# A minibinder against a Flavobacteriales DUF4252 protein

The binder covered a stretch of β-strands and adjoining loops on a DUF4252 domain-containing protein from Flavobacteriales. This surface mixed nonpolar side chains with lysines and small polar residues, and the 73-residue minibinder lay across it with its first and third helices.

Target sequence: MRTLLTTFAFLLISALSFGQIEFDKIYASPSEDGATQYLRIYEDGLVLMVATKDDISQVKEYFTKESEGKTGVVLYKSQSKIKEGKKASFVLENDGNKINCIAQGMGTTLTLVMMSPTMGKQQKDFKVIE

Starting binder: DEEFRLMSRLMDIAMEVAEIARENGIDDYEEVMRRVKEYVAENMSEETRRRAFELLEEDEEIFRVFIEQVLSA

Predicted starting complex, target first:
Amino acid sequence: MRTLLTTFAFLLISALSFGQIEFDKIYASPSEDGATQYLRIYEDGLVLMVATKDDISQVKEYFTKESEGKTGVVLYKSQSKIKEGKKASFVLENDGNKINCIAQGMGTTLTLVMMSPTMGKQQKDFKVIE
Amino acid sequence: DEEFRLMSRLMDIAMEVAEIARENGIDDYEEVMRRVKEYVAENMSEETRRRAFELLEEDEEIFRVFIEQVLSA
Repeated sequence: MRTLLTTFAFLLISALSFGQIEFDKIYASPSEDGATQYLRIYEDGLVLMVATKDDISQVKEYFTKESEGKTGVVLYKSQSKIKEGKKASFVLENDGNKINCIAQGMGTTLTLVMMSPTMGKQQKDFKVIE
Repeated sequence: DEEFRLMSRLMDIAMEVAEIARENGIDDYEEVMRRVKEYVAENMSEETRRRAFELLEEDEEIFRVFIEQVLSA
């Protein structure tokens, strides 16, 4: 009985995770001017974002929650930690500049809507890249 | 999905309402949010309106940050 209940619970957890926003991953979305937008969601739900022409190996050097970024690269960090689920809302901030975000997970793709008074509204699809 | 699109639409409504309020000299989040809710009540179906009010409450902090950002722009 316990083995069947444990197996059933595992299958249920797996089913609930389908289409979820993936934590502890790096997402990327190509942007226009040759820069790539990277999005990182820590296991605890903190969200980081950067747009840069740096490749992923360079990005990993400063794309951490302890970092302030580097010269010429603006590192955004969320004001709050998102919860597990298919959807999230959060505010990204760097030095008082704020971007209001909503996100939806769809398999390995994350759709992000970003909005601020200065940038207007943008929607981008992000893919997990490792 | 319908809920994600509704949330995106509510962000659009909040921006427009807040911009008009700022142009009229309003600087109060509560007044802007009241006007957002009035717009929702007047322009959405009963089912959509009910969910919209829930989202405005559930994600109040993000709407507050956004509206205050627009009001001080």

All structures and binding effects here were model predictions, and experiments might show something different. Each candidate was made from and compared with the parent, meaning the best design up to that point. Substitutions always refer to the binder.

## 1. D12L

Binder D12, in helix 1, lay against target K121 and formed a salt bridge with it. Leucine was predicted to be strongly deleterious, and the parent was kept. The candidate could not be placed reliably on the target. Leucine is similar in size but uncharged, so losing the pairing with lysine was a likely cause.

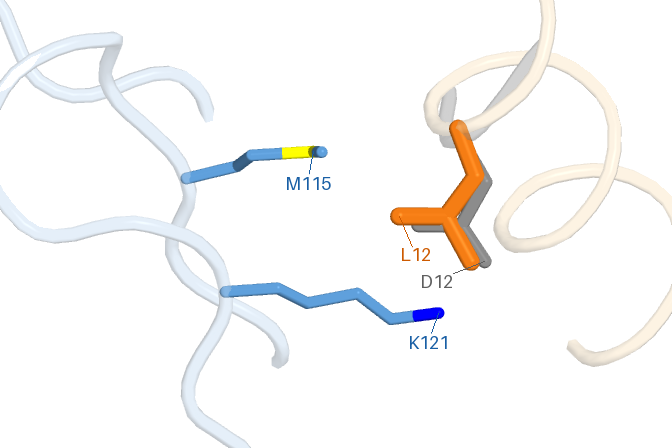
D12L laid onto the parent's pose near target M115 and K121, with the old side chain in gray, the new one in orange and target residues in blue. Here and below, any dashes link polar atoms that lie close in one sampled model; the text follows the consensus of the predictions, so the two can differ.

## 2. I62V and A73Q

Binder I62, in helix 3, rested on target S89, F90 and N100, while the terminal A73 only grazed target P117. The pair was expected to enhance affinity and became the parent.

The smaller valine kept the same partners, and glutamine reached onto P117. Elsewhere, binder E61 gained a hydrogen bond to target S80, while binder D1 and E3 lost their salt bridges to target K87. Helix 3 may have settled more comfortably, but neither substitution could be credited alone.

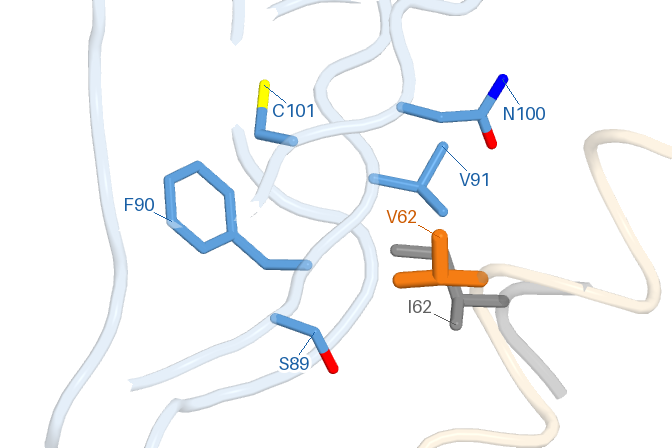
I62V with target S89, F90 and N100.

## 3. E3D

In the new parent, binder E3 in helix 1 made only glancing contact with target K87. Shortening it to aspartate was predicted to be beneficial, and the change was carried forward. D3 lay against K87, though without a salt bridge. The shorter side chain may have fitted better beside the lysine while keeping a complementary charge.

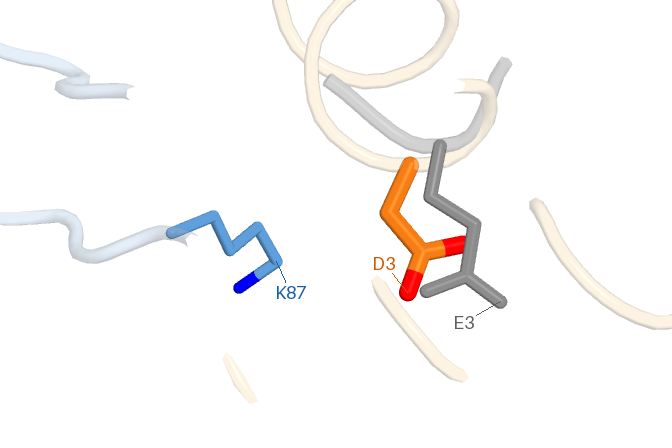
E3D beside target K87, with the old binder laid onto the new pose.

## 4. D1Y

The binder's first residue, D1, hydrogen-bonded to target Q104 through its backbone. Tyrosine here was expected to reduce affinity and was not kept. It leaned on target M106, and the bond to Q104 was gone, suggesting that the new nonpolar contact was a poor trade.

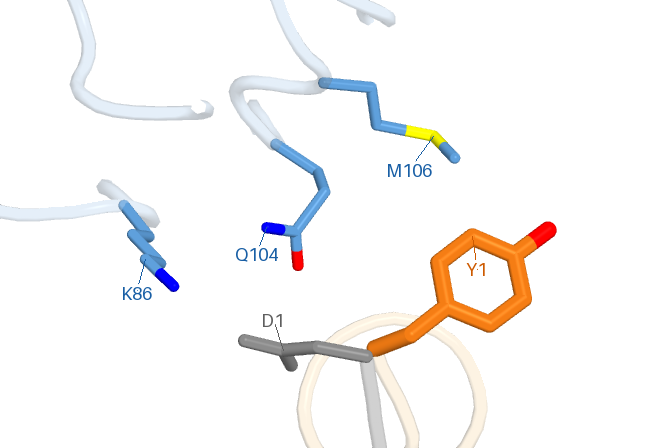
D1Y with target K86, Q104 and M106.

## 5. Q69E

Binder Q69, late in helix 3, hydrogen-bonded to target N100 and the backbone of target K98, and touched target P117. The prediction for glutamate was strongly deleterious, so glutamine stayed.

E69 formed a salt bridge with K98 and still touched P117, but both hydrogen bonds disappeared. Binder E61 also lost its contacts with target Q79, S80 and V91. A carboxylate cannot donate a hydrogen bond as an amide can, which probably mattered more than the added charge pair.

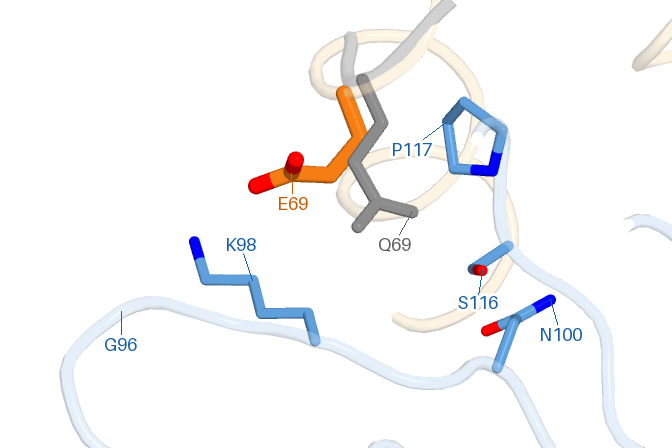
Q69E with target K98, N100 and P117.

## 6. M15Q and V62L

Binder M15, in helix 1, lay on target M115, and binder V62 sat against target S89 and F90. Together the substitutions were expected to reduce affinity sharply, and both were dropped.

Q15 still reached M115, but with a polar tip less suited to methionine, and L62 lost F90. Binder D3 gained a salt bridge to target K87 while binder D59 lost its own. This candidate alone could not divide the cost between the two changes.

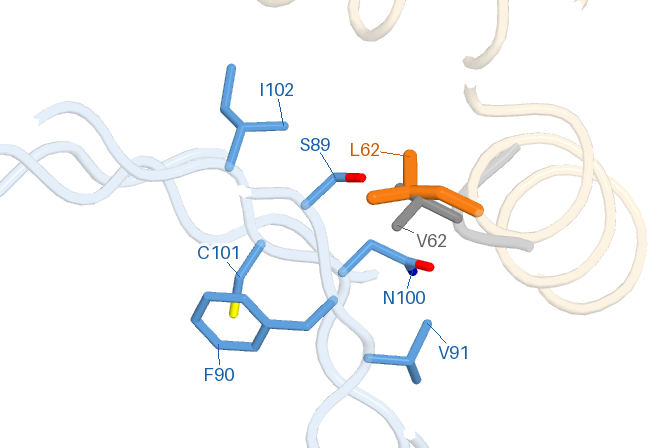
V62L with target S89, F90 and N100.

## 7. V65N and V70F

Both positions were in helix 3, where binder V65 contacted target V91 and K98 and binder V70 contacted target P117. The combination was predicted to be deleterious and was set aside.

Both new residues kept those partners, and N65 added a hydrogen bond to target N100. However, binder F66 came away from target S116 and P117. The bulky F70 may have displaced its neighbor, or the polar N65 may have suited V91 poorly.

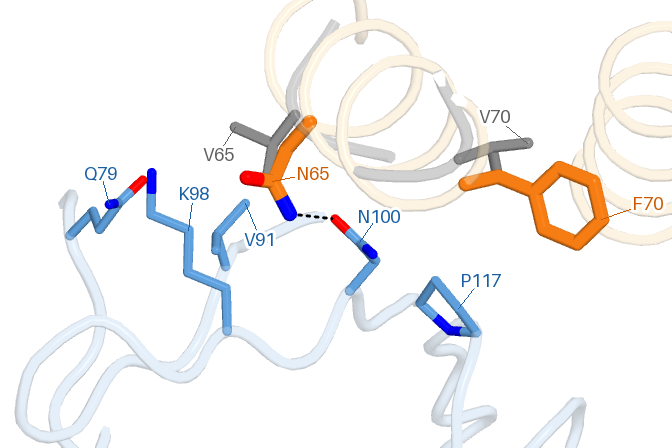
V65N and V70F with target V91, K98, N100 and P117.

## 8. F4Y

Binder F4, in helix 1, nestled among target I102, A103, Q104, T111 and V113. Adding a hydroxyl to its ring was predicted to be highly deleterious, and phenylalanine was retained. No dependable binding pose emerged. The site probably lacked either room or a hydrogen-bonding partner for the extra polar group.

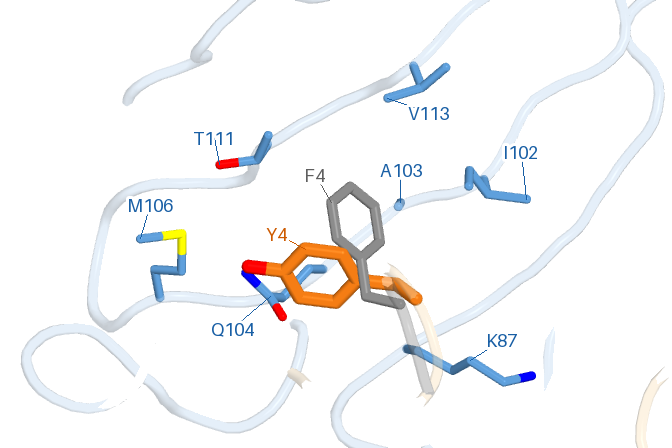
F4Y laid onto the parent's pose among target I102, A103, Q104, T111 and V113.

## 9. E61R

Binder E61, in helix 3, hydrogen-bonded to target Q79 and S80 and rested on target V91. Reversing its charge was expected to reduce affinity, leaving the parent in place.

Arginine kept only the bond to Q79, and the salt bridge from binder D59 to target K87 was also lost. A long, positive side chain seemed a poor match for the serine and for this lysine-rich face.

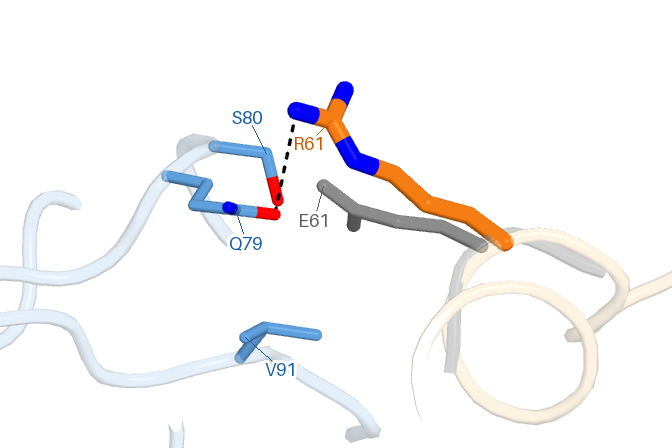
E61R with target Q79, S80 and V91.

## 10. M11R and F66I

Binder M11 in helix 1 and F66 in helix 3 both touched target N100 and M115, with F66 extending to target S116 and P117. A large reduction in affinity was expected for this pair, which was discarded.

The model gave no trustworthy complex. Placing a charge against M115 or removing a broad aromatic surface could each have been responsible.

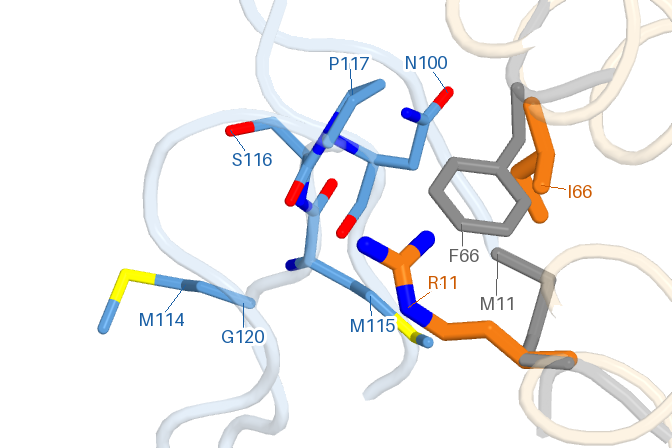
M11R and F66I laid onto the parent's pose near target N100, M115, S116 and P117.

## 11. V62L

This candidate changed only binder V62, which contacted target S89 and F90. Leucine was predicted to be deleterious and was not adopted.

L62 again lost F90, binder D59 lost its salt bridge to target K87, and binder E61 lost its bond to target Q79. The longer side chain may have nudged helix 3 out of position. The penalty was milder than in candidate 6, implying that M15Q had carried a cost of its own there.

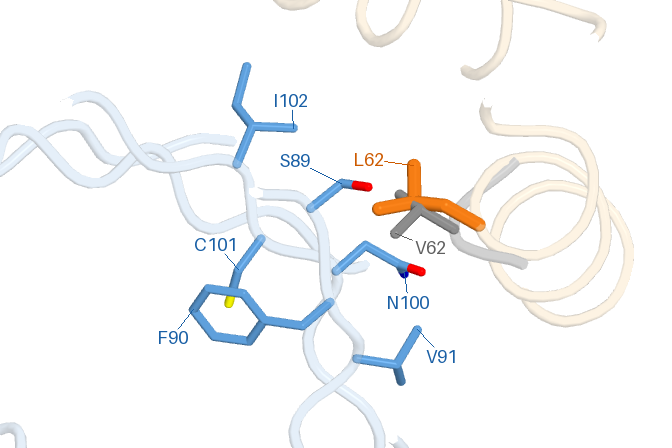
V62L with target S89, F90 and V91.

## 12. M7L

Binder M7, in helix 1, lay against target I102. Leucine was expected to enhance affinity, and this candidate became the parent. L7 touched the same residue, so the contacts did not explain the gain. Leucine is less flexible than methionine and may have presented a better-formed surface to I102.

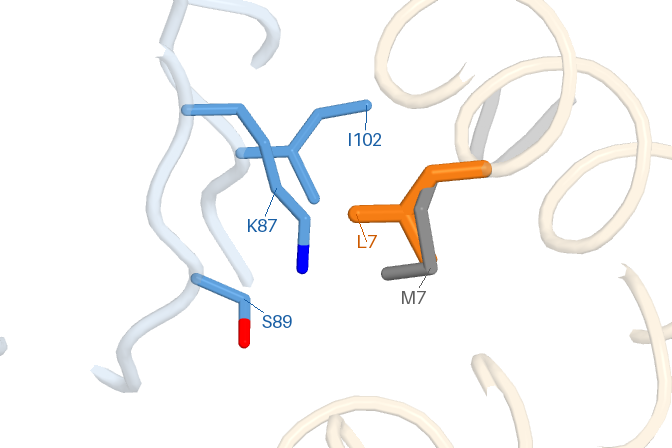
M7L with target K87, S89 and I102.

## 13. L7I

The newly placed binder L7, resting on target I102, was exchanged for its isomer. This was predicted to be deleterious, so leucine remained. I7 kept I102 and also touched target K87, yet the extra contact brought no net benefit. Branching next to the backbone may have suited the helix or the local fit less well.

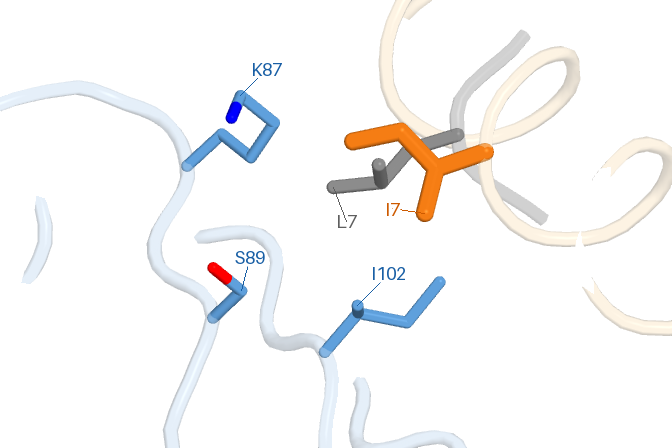
L7I with target K87, S89 and I102.

## 14. D1S

Binder D1, with its backbone hydrogen bond to target Q104, was changed to serine. The predicted effect was neutral, and the parent stood. S1 preserved that bond and added one from its side chain to Q104. A hydrogen bond at an exposed, mobile terminus was probably worth little.

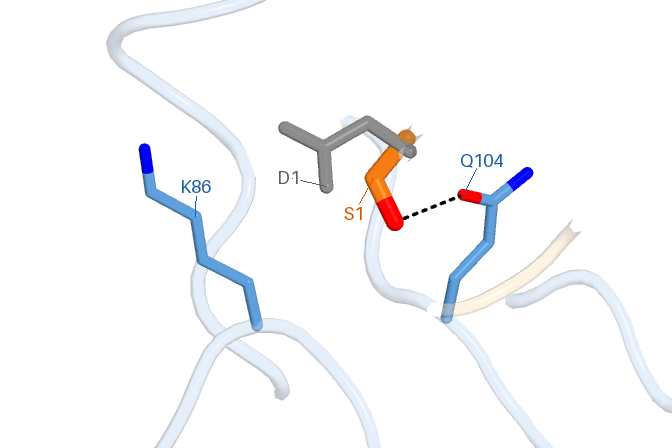
D1S with target K86 and Q104.

## 15. V65I

Binder V65, in contact with target V91 and K98, was enlarged by one carbon. Affinity was expected to fall steeply, and valine was kept.

I65 held V91 but lost K98, and binder E61 lost target Q79, S80 and V91. Meanwhile, binder M11 and V62 gained contact with target N100. The pattern suggested a tight site where extra bulk shifted the binder.

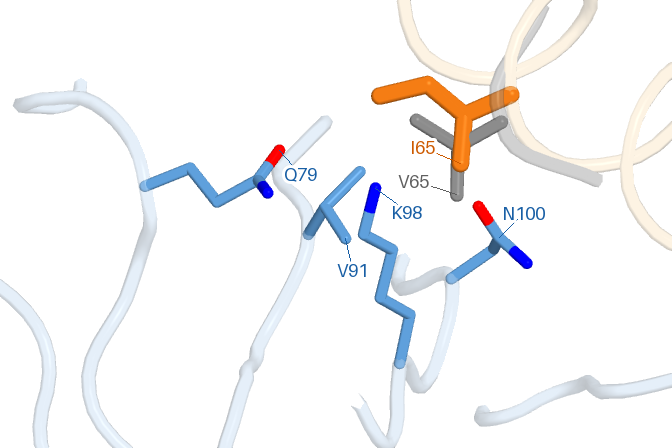
V65I with target Q79, V91, K98 and N100.

## 16. L7V and Q69Y

Binder L7 touched target I102, while binder Q69 bonded to target N100 and the K98 backbone and lay on target P117. Jointly, the substitutions were predicted to be neutral and were not carried forward.

V7 stayed on I102. Y69 lost the bond to N100 but kept the one to the K98 backbone, and it spread over target N97, K98 and P117. Unlike glutamate, tyrosine can donate a hydrogen bond, which may explain the tolerance, although opposing effects of the two changes could have canceled. Binder E61 lost its contacts here too, so that loss did not always bring a net penalty.

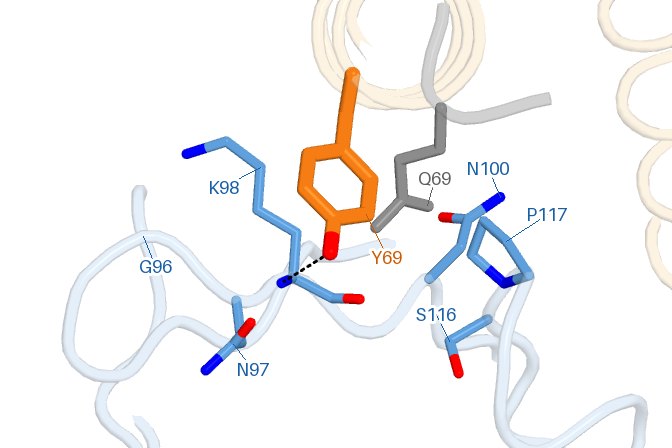
Q69Y with target N97, K98, N100 and P117.

## 17. D1N

Asparagine replaced binder D1, whose backbone bonded to target Q104. Affinity was expected to stay about the same, and aspartate remained. N1 made the same bond. As with serine, the charge seemed dispensable when a small polar residue preserved the backbone contact.

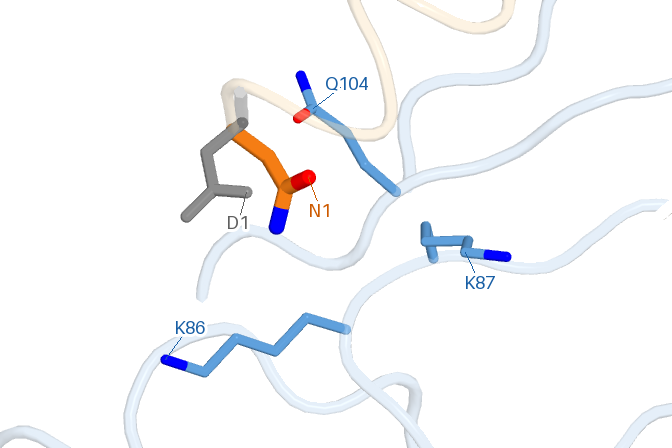
D1N with target K86, K87 and Q104.

## 18. D12E and V62I

Binder D12 lay against target K121 in a salt bridge, and binder V62 touched target S89 and F90. Enlarging both was predicted to be deleterious, and neither change was kept.

E12 retained the salt bridge but no longer fitted closely against the lysine, while I62 kept valine's partners. The result was consistent with a preference for shorter side chains, but did not show which position was responsible.

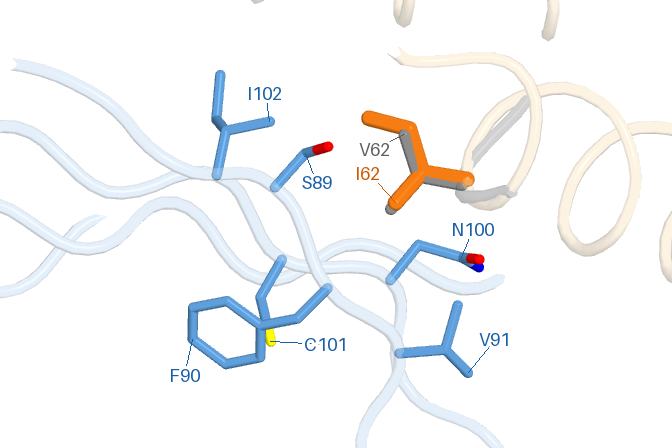
V62I with target S89, F90 and N100.

## 19. D12L and V65Y

This candidate replaced binder D12, the partner of target K121, and binder V65, which met target V91 and K98. It was expected to reduce affinity greatly and was rejected. No reliable pose was found. D12L alone had already had that effect, so nothing firm could be concluded about tyrosine at position 65.

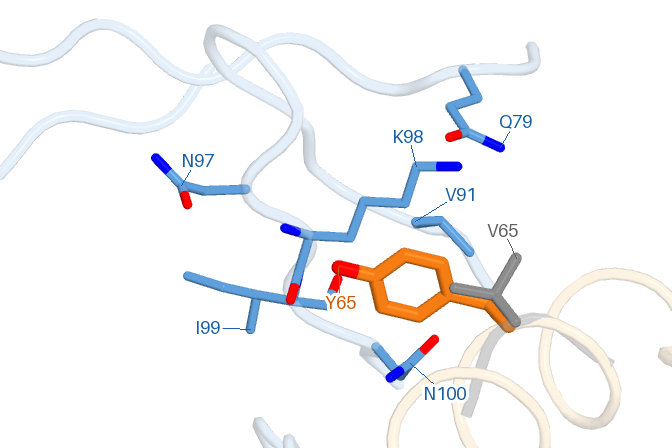
V65Y laid onto the parent's pose near target V91, K98 and N100.

## What the target wants from a binder

The best design was candidate 12, which carried E3D, M7L, I62V and A73Q. It was predicted to bind far better than the starting design, with a confidently modeled interface.

Final binder: DEDFRLLSRLMDIAMEVAEIARENGIDDYEEVMRRVKEYVAENMSEETRRRAFELLEEDEEVFRVFIEQVLSQ

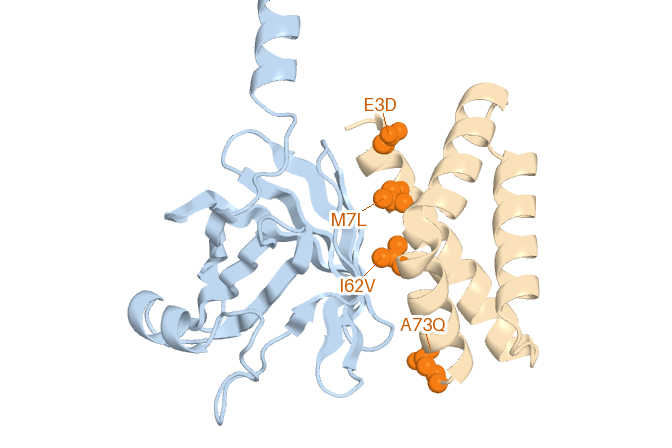
The final complex, with the target in pale blue, the binder in pale orange and side chains that differ from the start as orange spheres.

Along helix 1, the predictions favored a nonpolar stripe with acidic residues at either end. Binder F4 fitted the site around target I102 and V113, leucine at position 7 covered I102, and binder M11 and M15 met target M115. Short aspartates at positions 3 and 12 suited target K87 and K121. Position 1 accepted any of the small polar residues tried.

Along helix 3, the predictions favored compact valines at positions 62 and 65, against the target strand from S89 to V91. Around them, binder D59 paired with target K87, and binder E61 bonded to target Q79 and S80. Position 69 appeared to need a hydrogen-bond donor for the target K98 backbone. Binder F66, V70 and Q73 covered target P117, though none was tested alone.

The changes to avoid, according to the predictions, were tyrosine at position 1 or 4, isoleucine at 7, loss of the acid at 12, a positive charge at 61, extra bulk at 62 or 65, and a carboxylate at 69. Glutamine at 15 also appeared costly. Overall, the predictions favored a close fit with modest side chains, and an added salt bridge or hydrogen bond did not by itself make a better design.